Mutation series on a minibinder against a Xanthomonadaceae restriction endonuclease

Target, the restriction endonuclease (possibly a single domain of it): MVEGKIPVVIAVDQDSTVSAVAEDIEDTTRDFVLKRLAQDLRGLPLEGFVTHLLQCMGYHARQTRKNEPSVDVIAHKDHLGIEPPIIKVQVKSGPGTATDKDVSALYGKLSNGEYGLFVTLGTFSPASRTFEQSKSNLRLIDGDELVELIFNYYEQFDSRHKGLLPLRRIYVPQVLDSD

Starting binder, 72 residues: NEREESERYLKAEVKALRAKVEYLKANGGGSPKTRKEYREEAYKLKRLFKLNGFDPRYIEILQAMLAFLKSQ

Backbone model:
């Protein structure tokens, strides 16, 4: 019976300790970024930050004007905005759970050939994700996905936006995954 | 209101994860891939509770789950 349980001391796994430390660093960094985005962009609205991120990704993006109540950001692949796709972006700055009603409202604003992008600091309900799966022209970005995009495009940020989220790269040991 | 509904939803997610972790405890601790998957979910839920200022007892519950999942 109990003889099969060898104490962890005998099979000390240095790889498990390294992996746990790396995960804690990643968790802390994601916390830092999300807290800054939610609470301290020094007067920049979140949709302004998302506009910059899209520009760094290679889109021609702009915030909508005060009299354009339908969406927060419009993005195009080409400079003139003639070539599809046209991307209509909704940004939910509150960290709560976005519902299928919130997401379908964005979808309802899309004309033929347009794409929707819904960005939140929080998460999406399962019904929202089900709705997304049924639509080829709709993408939902939750807070963790947004942070991942920020990490991937951070080098392209200008100095102002880097200053809002001060980060630097370090090497962290990793353990190669086993099957 | 919206805040209260979001908190109820996330509490349900924590309870569902807790049930999965208790199953792993009873059945040999699960695979490394399964434990990593549940750690990622636990970290995400913890961040959402912190960001929203929701009931801190759920952060403690998630931390206990993470301690178990890291020890395997």
């Amino acid at each position: 019976m109990v003889e099969g349980k060898i104490p962890v001391v005998i099979a000390v796994d240095q790889d498990s300790t390294v992996s746990a430390v790396a995960e804690d660093i990643e968790d802390t960094t994601r916390d830092f970024v999300l807290k800054r985005l939610a609470q301290d962009l020094r007067g920049l609205p979140l949709e302004g930050f998302v506009t910059h991120l899209l520009q760094c990704m290679g889109y021609h993006a702009r915030q909508t004007r005060k009299n354009e109540p339908s969406v927060d950001v419009i993005a195009h692949k080409d400079h003139l905005g003639i070539e599809p796709p046209i991307i209509k972006v909704q940004v939910k700055s509150g960290p709560g759970t976005a519902t299928d009603k919130d997401v379908s409202a964005l979808y309802g604003k899309l004309s033929n050939g347009e794409y929707g992008l819904f960005v939140t600091l929080g998460t999406f309900s399962p019904a929202s994700r089900t709705f997304e799966q049924s639509k080829s022209n709709l993408r939902l970005i939750d807070g963790d996905e947004l942070v991942e995009l920020i990490f991937n495009y951070y080098e392209q940020f200008d100095s102002r936006h880097k200053g809002l989220l001060p980060l630097r790269r370090i090497y962290v040991p990793q353990v190669l995954d086993s099957d | 209101n919206e805040r209260e509904e979001s908190e109820r939803y996330l509490k349900a997610e924590v309870k569902a994860l807790r049930a999965k972790v208790e199953y792993l405890k009873a059945n040999g601790g699960g695979s490394p891939k399964t434990r990593k998957e549940y750690r990622e979910e636990a970290y995400k839920l913890k961040r959402l509770f912190k960001l929203n200022g929701f009931d801190p007892r759920y952060i403690e519950i998630l931390q206990a789950m993470l301690a178990f999942l890291k020890s395997q």

The site combined an acidic helical face (target E23, D24, D27 and D31, with D142 and D144 nearby) and two loops, around target P95–T97 and L121–T123. Binder helix 2 met the acids with R39, Y43, K44, K46, R47 and K50, and the loops with L48, L51 and N52. Helix 1 placed S6 and Y9 against target T97, and helix 3 paired K70 with target D24.

All structures and binding changes were computed predictions, with nothing measured at the bench. Each mutant was built on and compared with the working design, the best sequence up to that point.

1. R3K+R8K+P32A was best thought of as a large upgrade to predicted binding. None of these binder positions held a steady target contact before or after. Elsewhere, binder N52 gained a hydrogen bond to the backbone of target G96. The effect may have been indirect, but the contacts did not show which mutation was responsible. All three were carried forward as the working design.

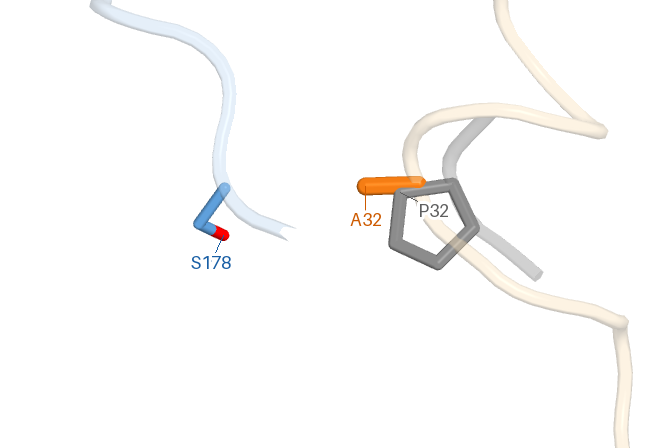
Binder P32A near target S178, with the old side chain gray, the new one orange and the target in blue. Only one of the repeated predictions is pictured each time, with dashes for its possible hydrogen bonds; a bond that most other predictions lack is treated as absent in the text.

2. K33R+R39K+N52F in the binder — predicted to weaken binding greatly. Binder K33 had only grazed target D179, R39 had formed a salt bridge with target E23, and N52 had hydrogen-bonded to the target backbone at P95 and G96. The mutant could not be placed reliably. Phenylalanine's inability to make those hydrogen bonds was one possible cause, and the set was dropped.

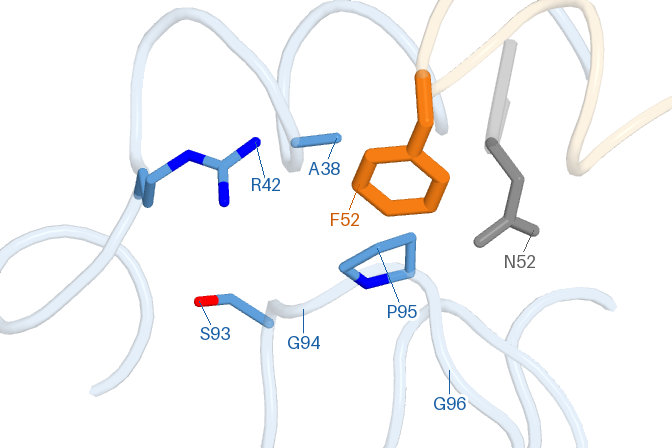
Binder N52F with target A38, R42 and S93–G96.

3. In the Y9M+R39Y+R47H mutant, the modelled bond with the target was far weaker than in the working design. Binder Y9 had rested on target T97 and P126, R39 had paired with target E23, and R47 with target D27 and D144. No dependable pose emerged. Removing two arginines from opposite an acidic surface probably hurt, though their share could not be separated from the tyrosine's.

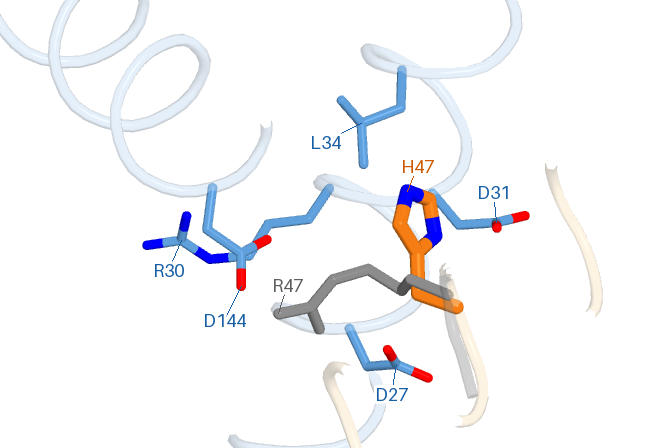
Binder R47H, overlaid on the earlier design's pose, with target D27, R30, D31, L34 and D144.

4. The N52L mutant's predicted affinity, compared with that of the working design, appeared far lower. Its placement was uncertain, but the loss traced to one position. Leucine is close to asparagine in size and lacks the amide that had bonded to the backbone of target P95 and G96, suggesting that this loop needed a polar partner.

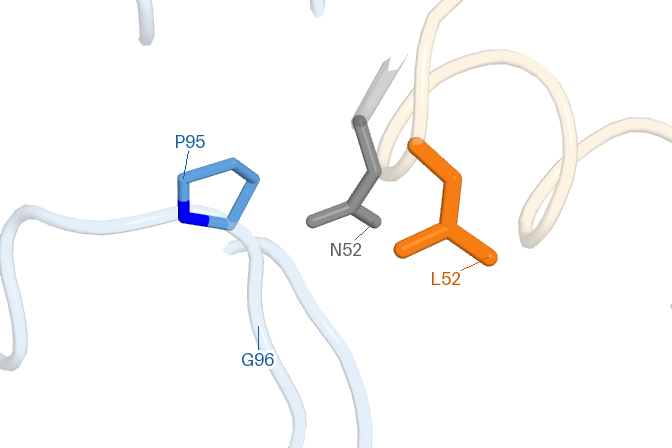
Binder N52L, overlaid on the earlier design's pose, with target P95 and G96.

5. Y9N+A32H+K44H amounted to a large downgrade to predicted binding. Binder Y9 had lain against target T97 and P126, K44 had formed a salt bridge with target D142, and A32 had no steady partner. The new contacts were unresolved. Losing the ring, or trading lysine for a mostly neutral histidine, could each have contributed.

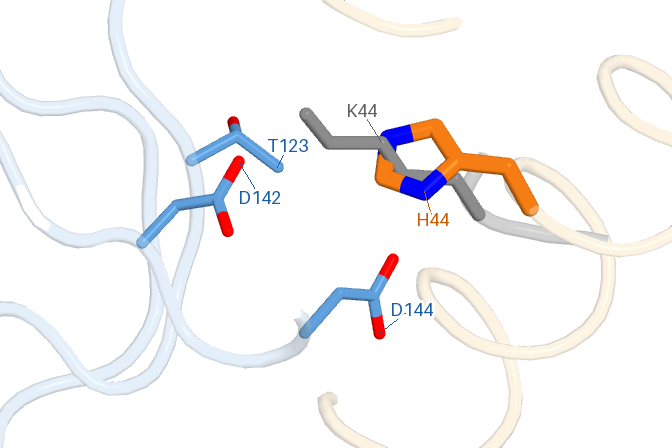
Binder K44H with target T123, D142 and D144.

6. S6E+K50R+N52M in the binder — computed to weaken binding sharply. Binder S6 had hydrogen-bonded to target T97, while K50 had only brushed target D31 and K35 in the working design. The mutant gave no trustworthy pose. As in mutant 4, removing the binder N52 amide may have been enough, which left the other mutations hard to judge.

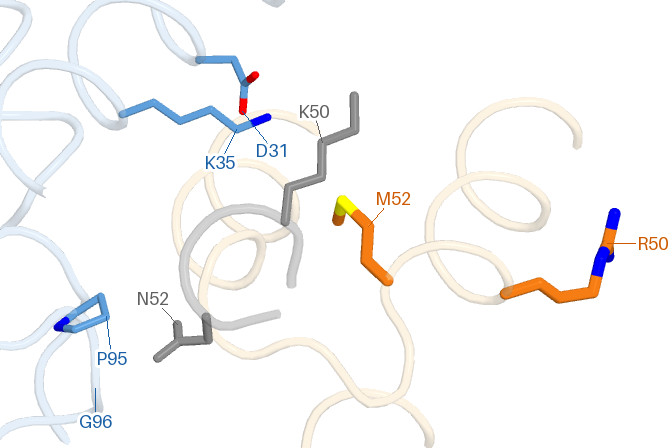
Binder N52M and K50R, overlaid on the earlier design's pose, with target D31, K35, P95 and G96.

7. In the Y9H+R39K+L51I mutant, predicted binding was much weaker than in the working design. Binder L51 had nestled among target L34, K35, P95 and L121, with Y9 on target T97 and P126 and R39 on target E23. The replacements kept a ring, a charge and a hydrophobic group, so exact shape may have mattered, but there was no reliable complex in which to check.

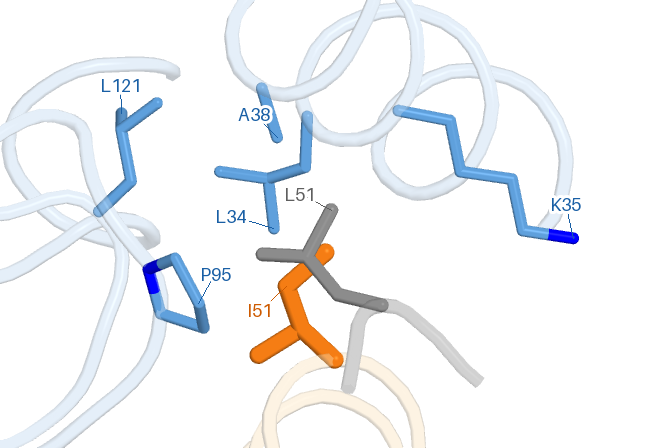
Binder L51I with target L34, K35, A38, P95 and L121.

8. The E2W+S6L+N52I mutant's computed affinity seemed far below the working design's. Binder E2 had formed a salt bridge with target K92, though close to the like-charged target D102. Binder S6 and N52 had hydrogen-bonded along the target P95–T97 loop. No pose was settled, plausibly because hydrophobic side chains could not replace those polar links.

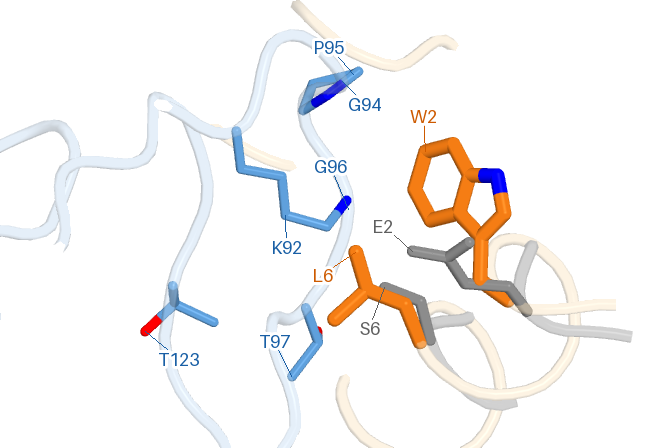
Binder E2W and S6L, overlaid on the earlier design's pose, with target K92, G94–T97 and T123.

9. Y9A+K11E+K50R counted as a major downgrade to modelled binding. Binder K11 had made no steady contact and K50 only marginal ones, so the ring of Y9, lost from target T97 and P126, was the most direct suspect. K11E also made the binder less positive toward an acidic site. The mutant's position was too uncertain to test either idea.

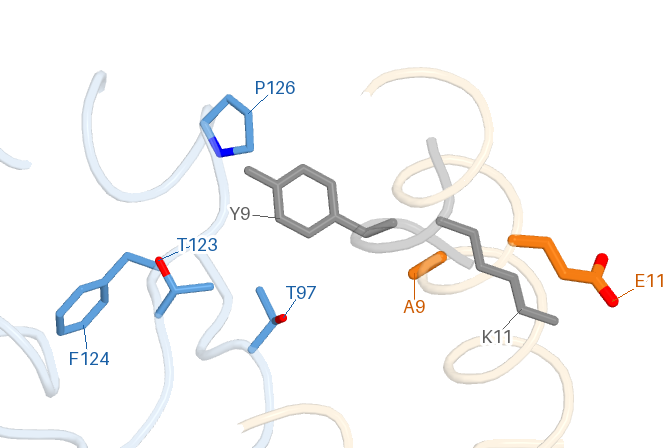
Binder Y9A and K11E, overlaid on the earlier design's pose, with target T97, T123, F124 and P126.

10. Y9Q+K33Q+L48S in the binder — expected to weaken binding greatly. Binder Q9 only skimmed target T97 and P126, where tyrosine had packed. Binder S48 hardly reached target T123, whereas leucine had covered G122 and T123. Binder position 33 lost its faint touch on target D179, K36 lost a salt bridge to target D177, and S6 gained packing on target G96. Thinner packing at binder positions 9 and 48 was a likely cause.

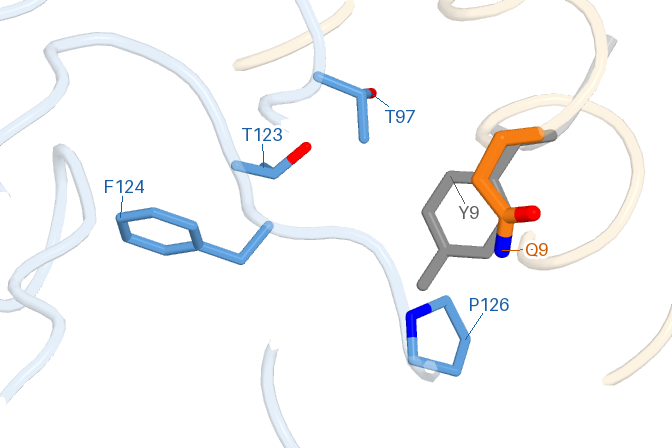
Binder Y9Q with target T97, T123, F124 and P126.

11. In the L10A mutant, the predicted bond with the target was stronger than in the working design. Binder L10 had just grazed target T97 and T123, and alanine made no steady contact. However, binder S6 now packed against target G96 and T97, and Y9 against target S125, so the smaller residue may have let helix 1 settle onto the loops. Binder E2 also lost its close approach to target D102. Binder S6 gave up a hydrogen bond to target T97 while keeping the one to its backbone, and binder K36 lost its bridge to target D177, which thus looked dispensable. L10A joined the working design.

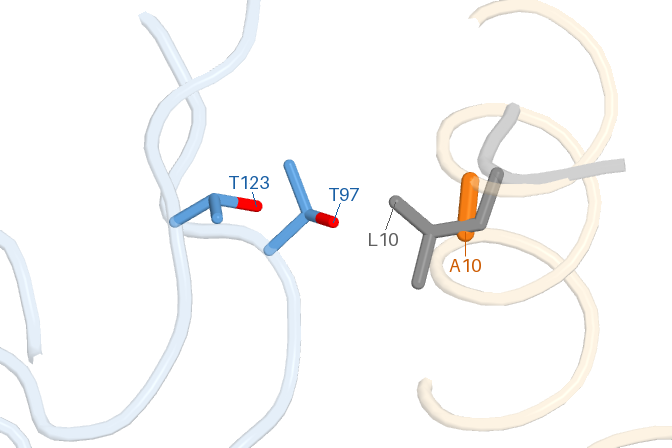
Binder L10A with target T97 and T123.

12. Seemingly, the K50R+L51M+K70R mutant's modelled affinity was lower than that of the new working design. Binder R50 gained salt bridges with target D27 and D31, and R70 added one with target E23. But binder M51 kept only target P95, losing L34, K35 and L121, while binder R47 and L48 came off target L34 and G122, respectively. The lost packing apparently outweighed the added charge pairs.

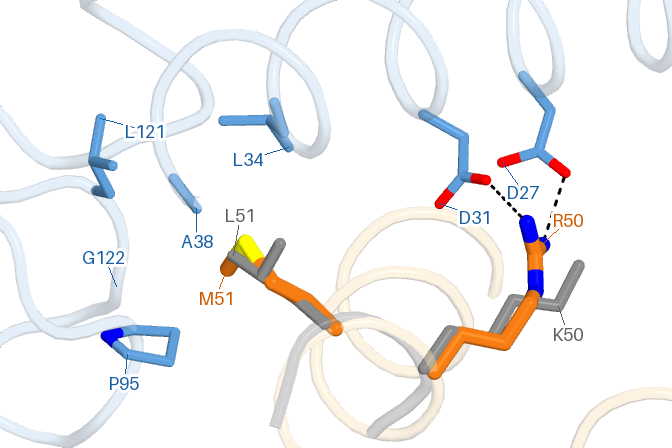
Binder L51M and K50R with target D27, D31, L34, A38, P95, L121 and G122.

13. E5D read as a roughly neutral mutation for predicted binding. Neither glutamate nor the shorter aspartate held a steady target contact, and the charge was unchanged. The working design kept E5.

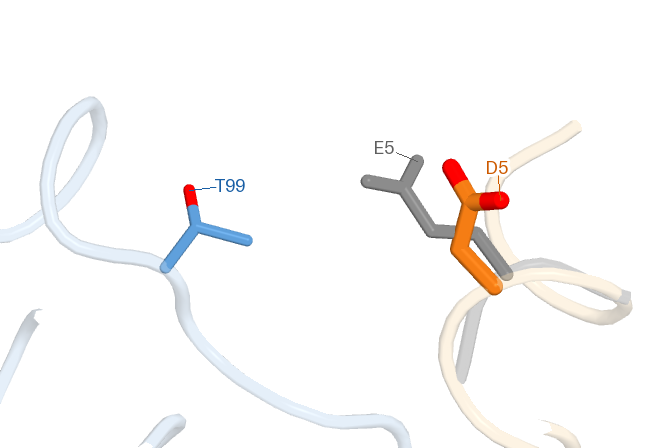
Binder E5D near target T99.

14. K46I+L48R+N52L in the binder — predicted to weaken binding severely. Binder I46 lost the salt bridge to target D27. Binder R48 hydrogen-bonded to target T97 and stayed on T123 but left G122. Binder L52 still touched target P95, without the backbone hydrogen bonds, consistent with the reading of mutant 4. The bridge from binder K44 to target D142 also disappeared.

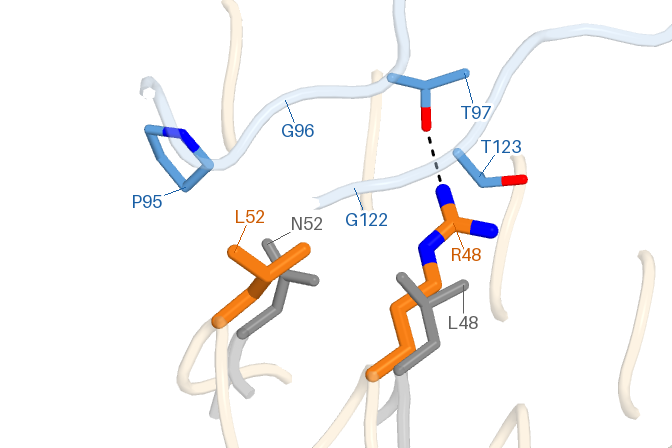
Binder L48R and N52L with target P95, G96, T97, G122 and T123.

15. In the S6D+Y43R+M65A mutant, computed binding was far weaker than in the working design. Binder S6 had fitted against target G96 and T97, Y43 had lain across target E23 and D27 while hydrogen-bonding to D24, and M65 had no steady target contact. No credible pose was obtained, so the cause stayed open. An extra arginine near the target's acids was not enough to carry this combination.

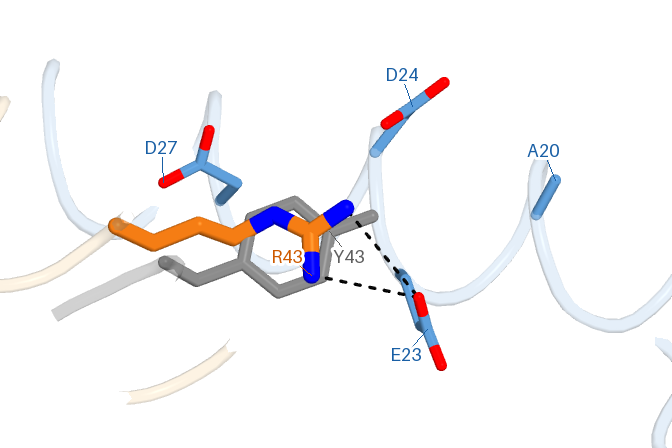
Binder Y43R with target A20, E23, D24 and D27.

16. The S6Q+L48H+K70N mutant's expected affinity appeared much lower than the working design's. Binder Q6 kept the hydrogen bond to the backbone of target T97 but no longer packed on that residue. Binder H48 lost target G122, and N70 lost the salt bridge to target D24. Binder E2 also parted from target K92, and Y9 from target T97 and S125, suggesting that helix 1 sat less snugly.

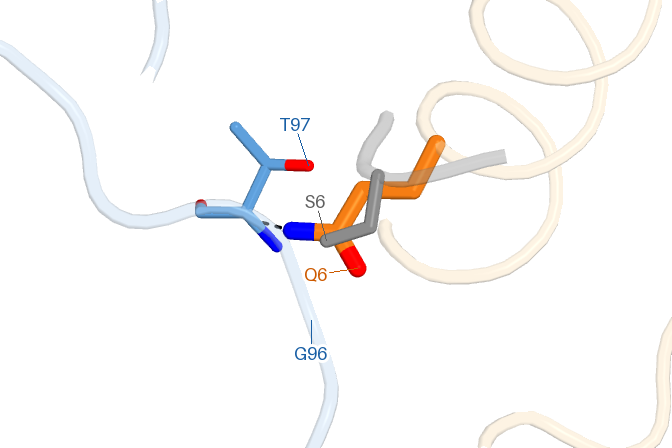
Binder S6Q with target G96 and T97.

17. K46N was best thought of as a large downgrade to predicted binding. Binder K46 had formed a salt bridge with target D27, and with the shorter, neutral asparagine the complex could not be modelled with confidence. This single mutation suggested that the charge pair mattered, even though binder R47 had also engaged the same aspartate.

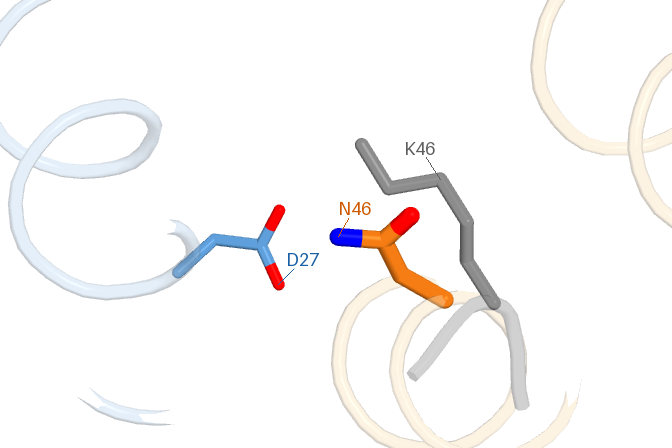
Binder K46N, overlaid on the earlier design's pose, with target D27.

18. L48R+K50R+K70R in the binder — modelled as greatly weakening binding. Binder R50 bridged to target D27 and D31, and R70 to target E23 and D24, but R48 lost target G122 and the pose shifted. Binder S6 lost packing on target T97, K44 its bridge to target D142, and R47 its packing on target L34. Again, new salt bridges did not seem to repay a disturbed fit, and the working design was kept.

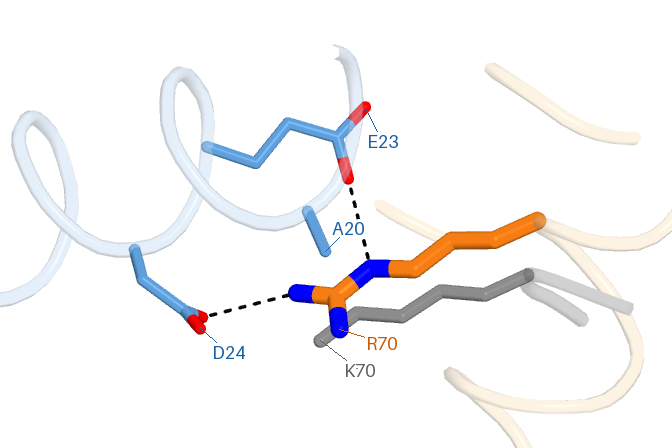
Binder K70R with target A20, E23 and D24.

The best design was mutant 11, carrying R3K+R8K+L10A+P32A. It had a confidently modelled interface and was predicted to bind far better than the start.

Final sequence: NEKEESEKYAKAEVKALRAKVEYLKANGGGSAKTRKEYREEAYKLKRLFKLNGFDPRYIEILQAMLAFLKSQ

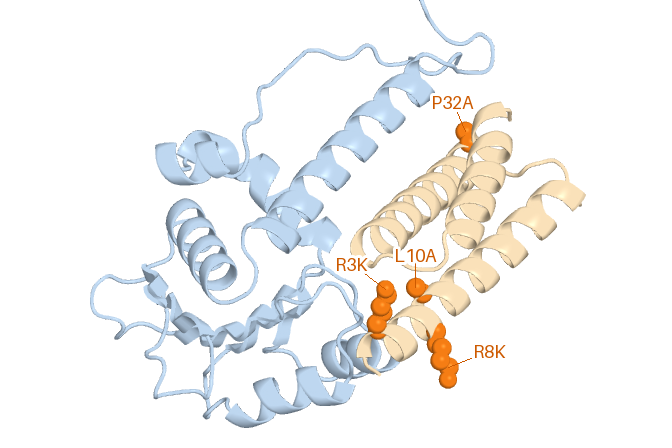
The whole final complex, with the target pale blue, the binder pale orange and side chains that differ from the start as orange spheres.

For this target, the predictions favored keeping the contact residues and changing positions with little or no contact, such as trimming binder position 10 to alanine. Single mutations gave the clearest support to two binder residues: N52, an amide for the backbone of target P95 and G96, and K46, a positive charge for target D27.

The other preferences rested on contacts and combined mutations. On the binder, they were a small polar S6 and an aromatic Y9 at target T97, leucine at 48 for target G122 and T123, and leucine at 51 for the patch around target L34, P95 and L121. Binder R39, Y43, K44, R47 and K70 complemented the acidic face, and E2 paired with target K92. The predictions argued against hydrophobic replacements for binder N52, neutralizing the basic contacts of helix 2, polar or charged replacements for L48, and adding salt bridges at the expense of close packing.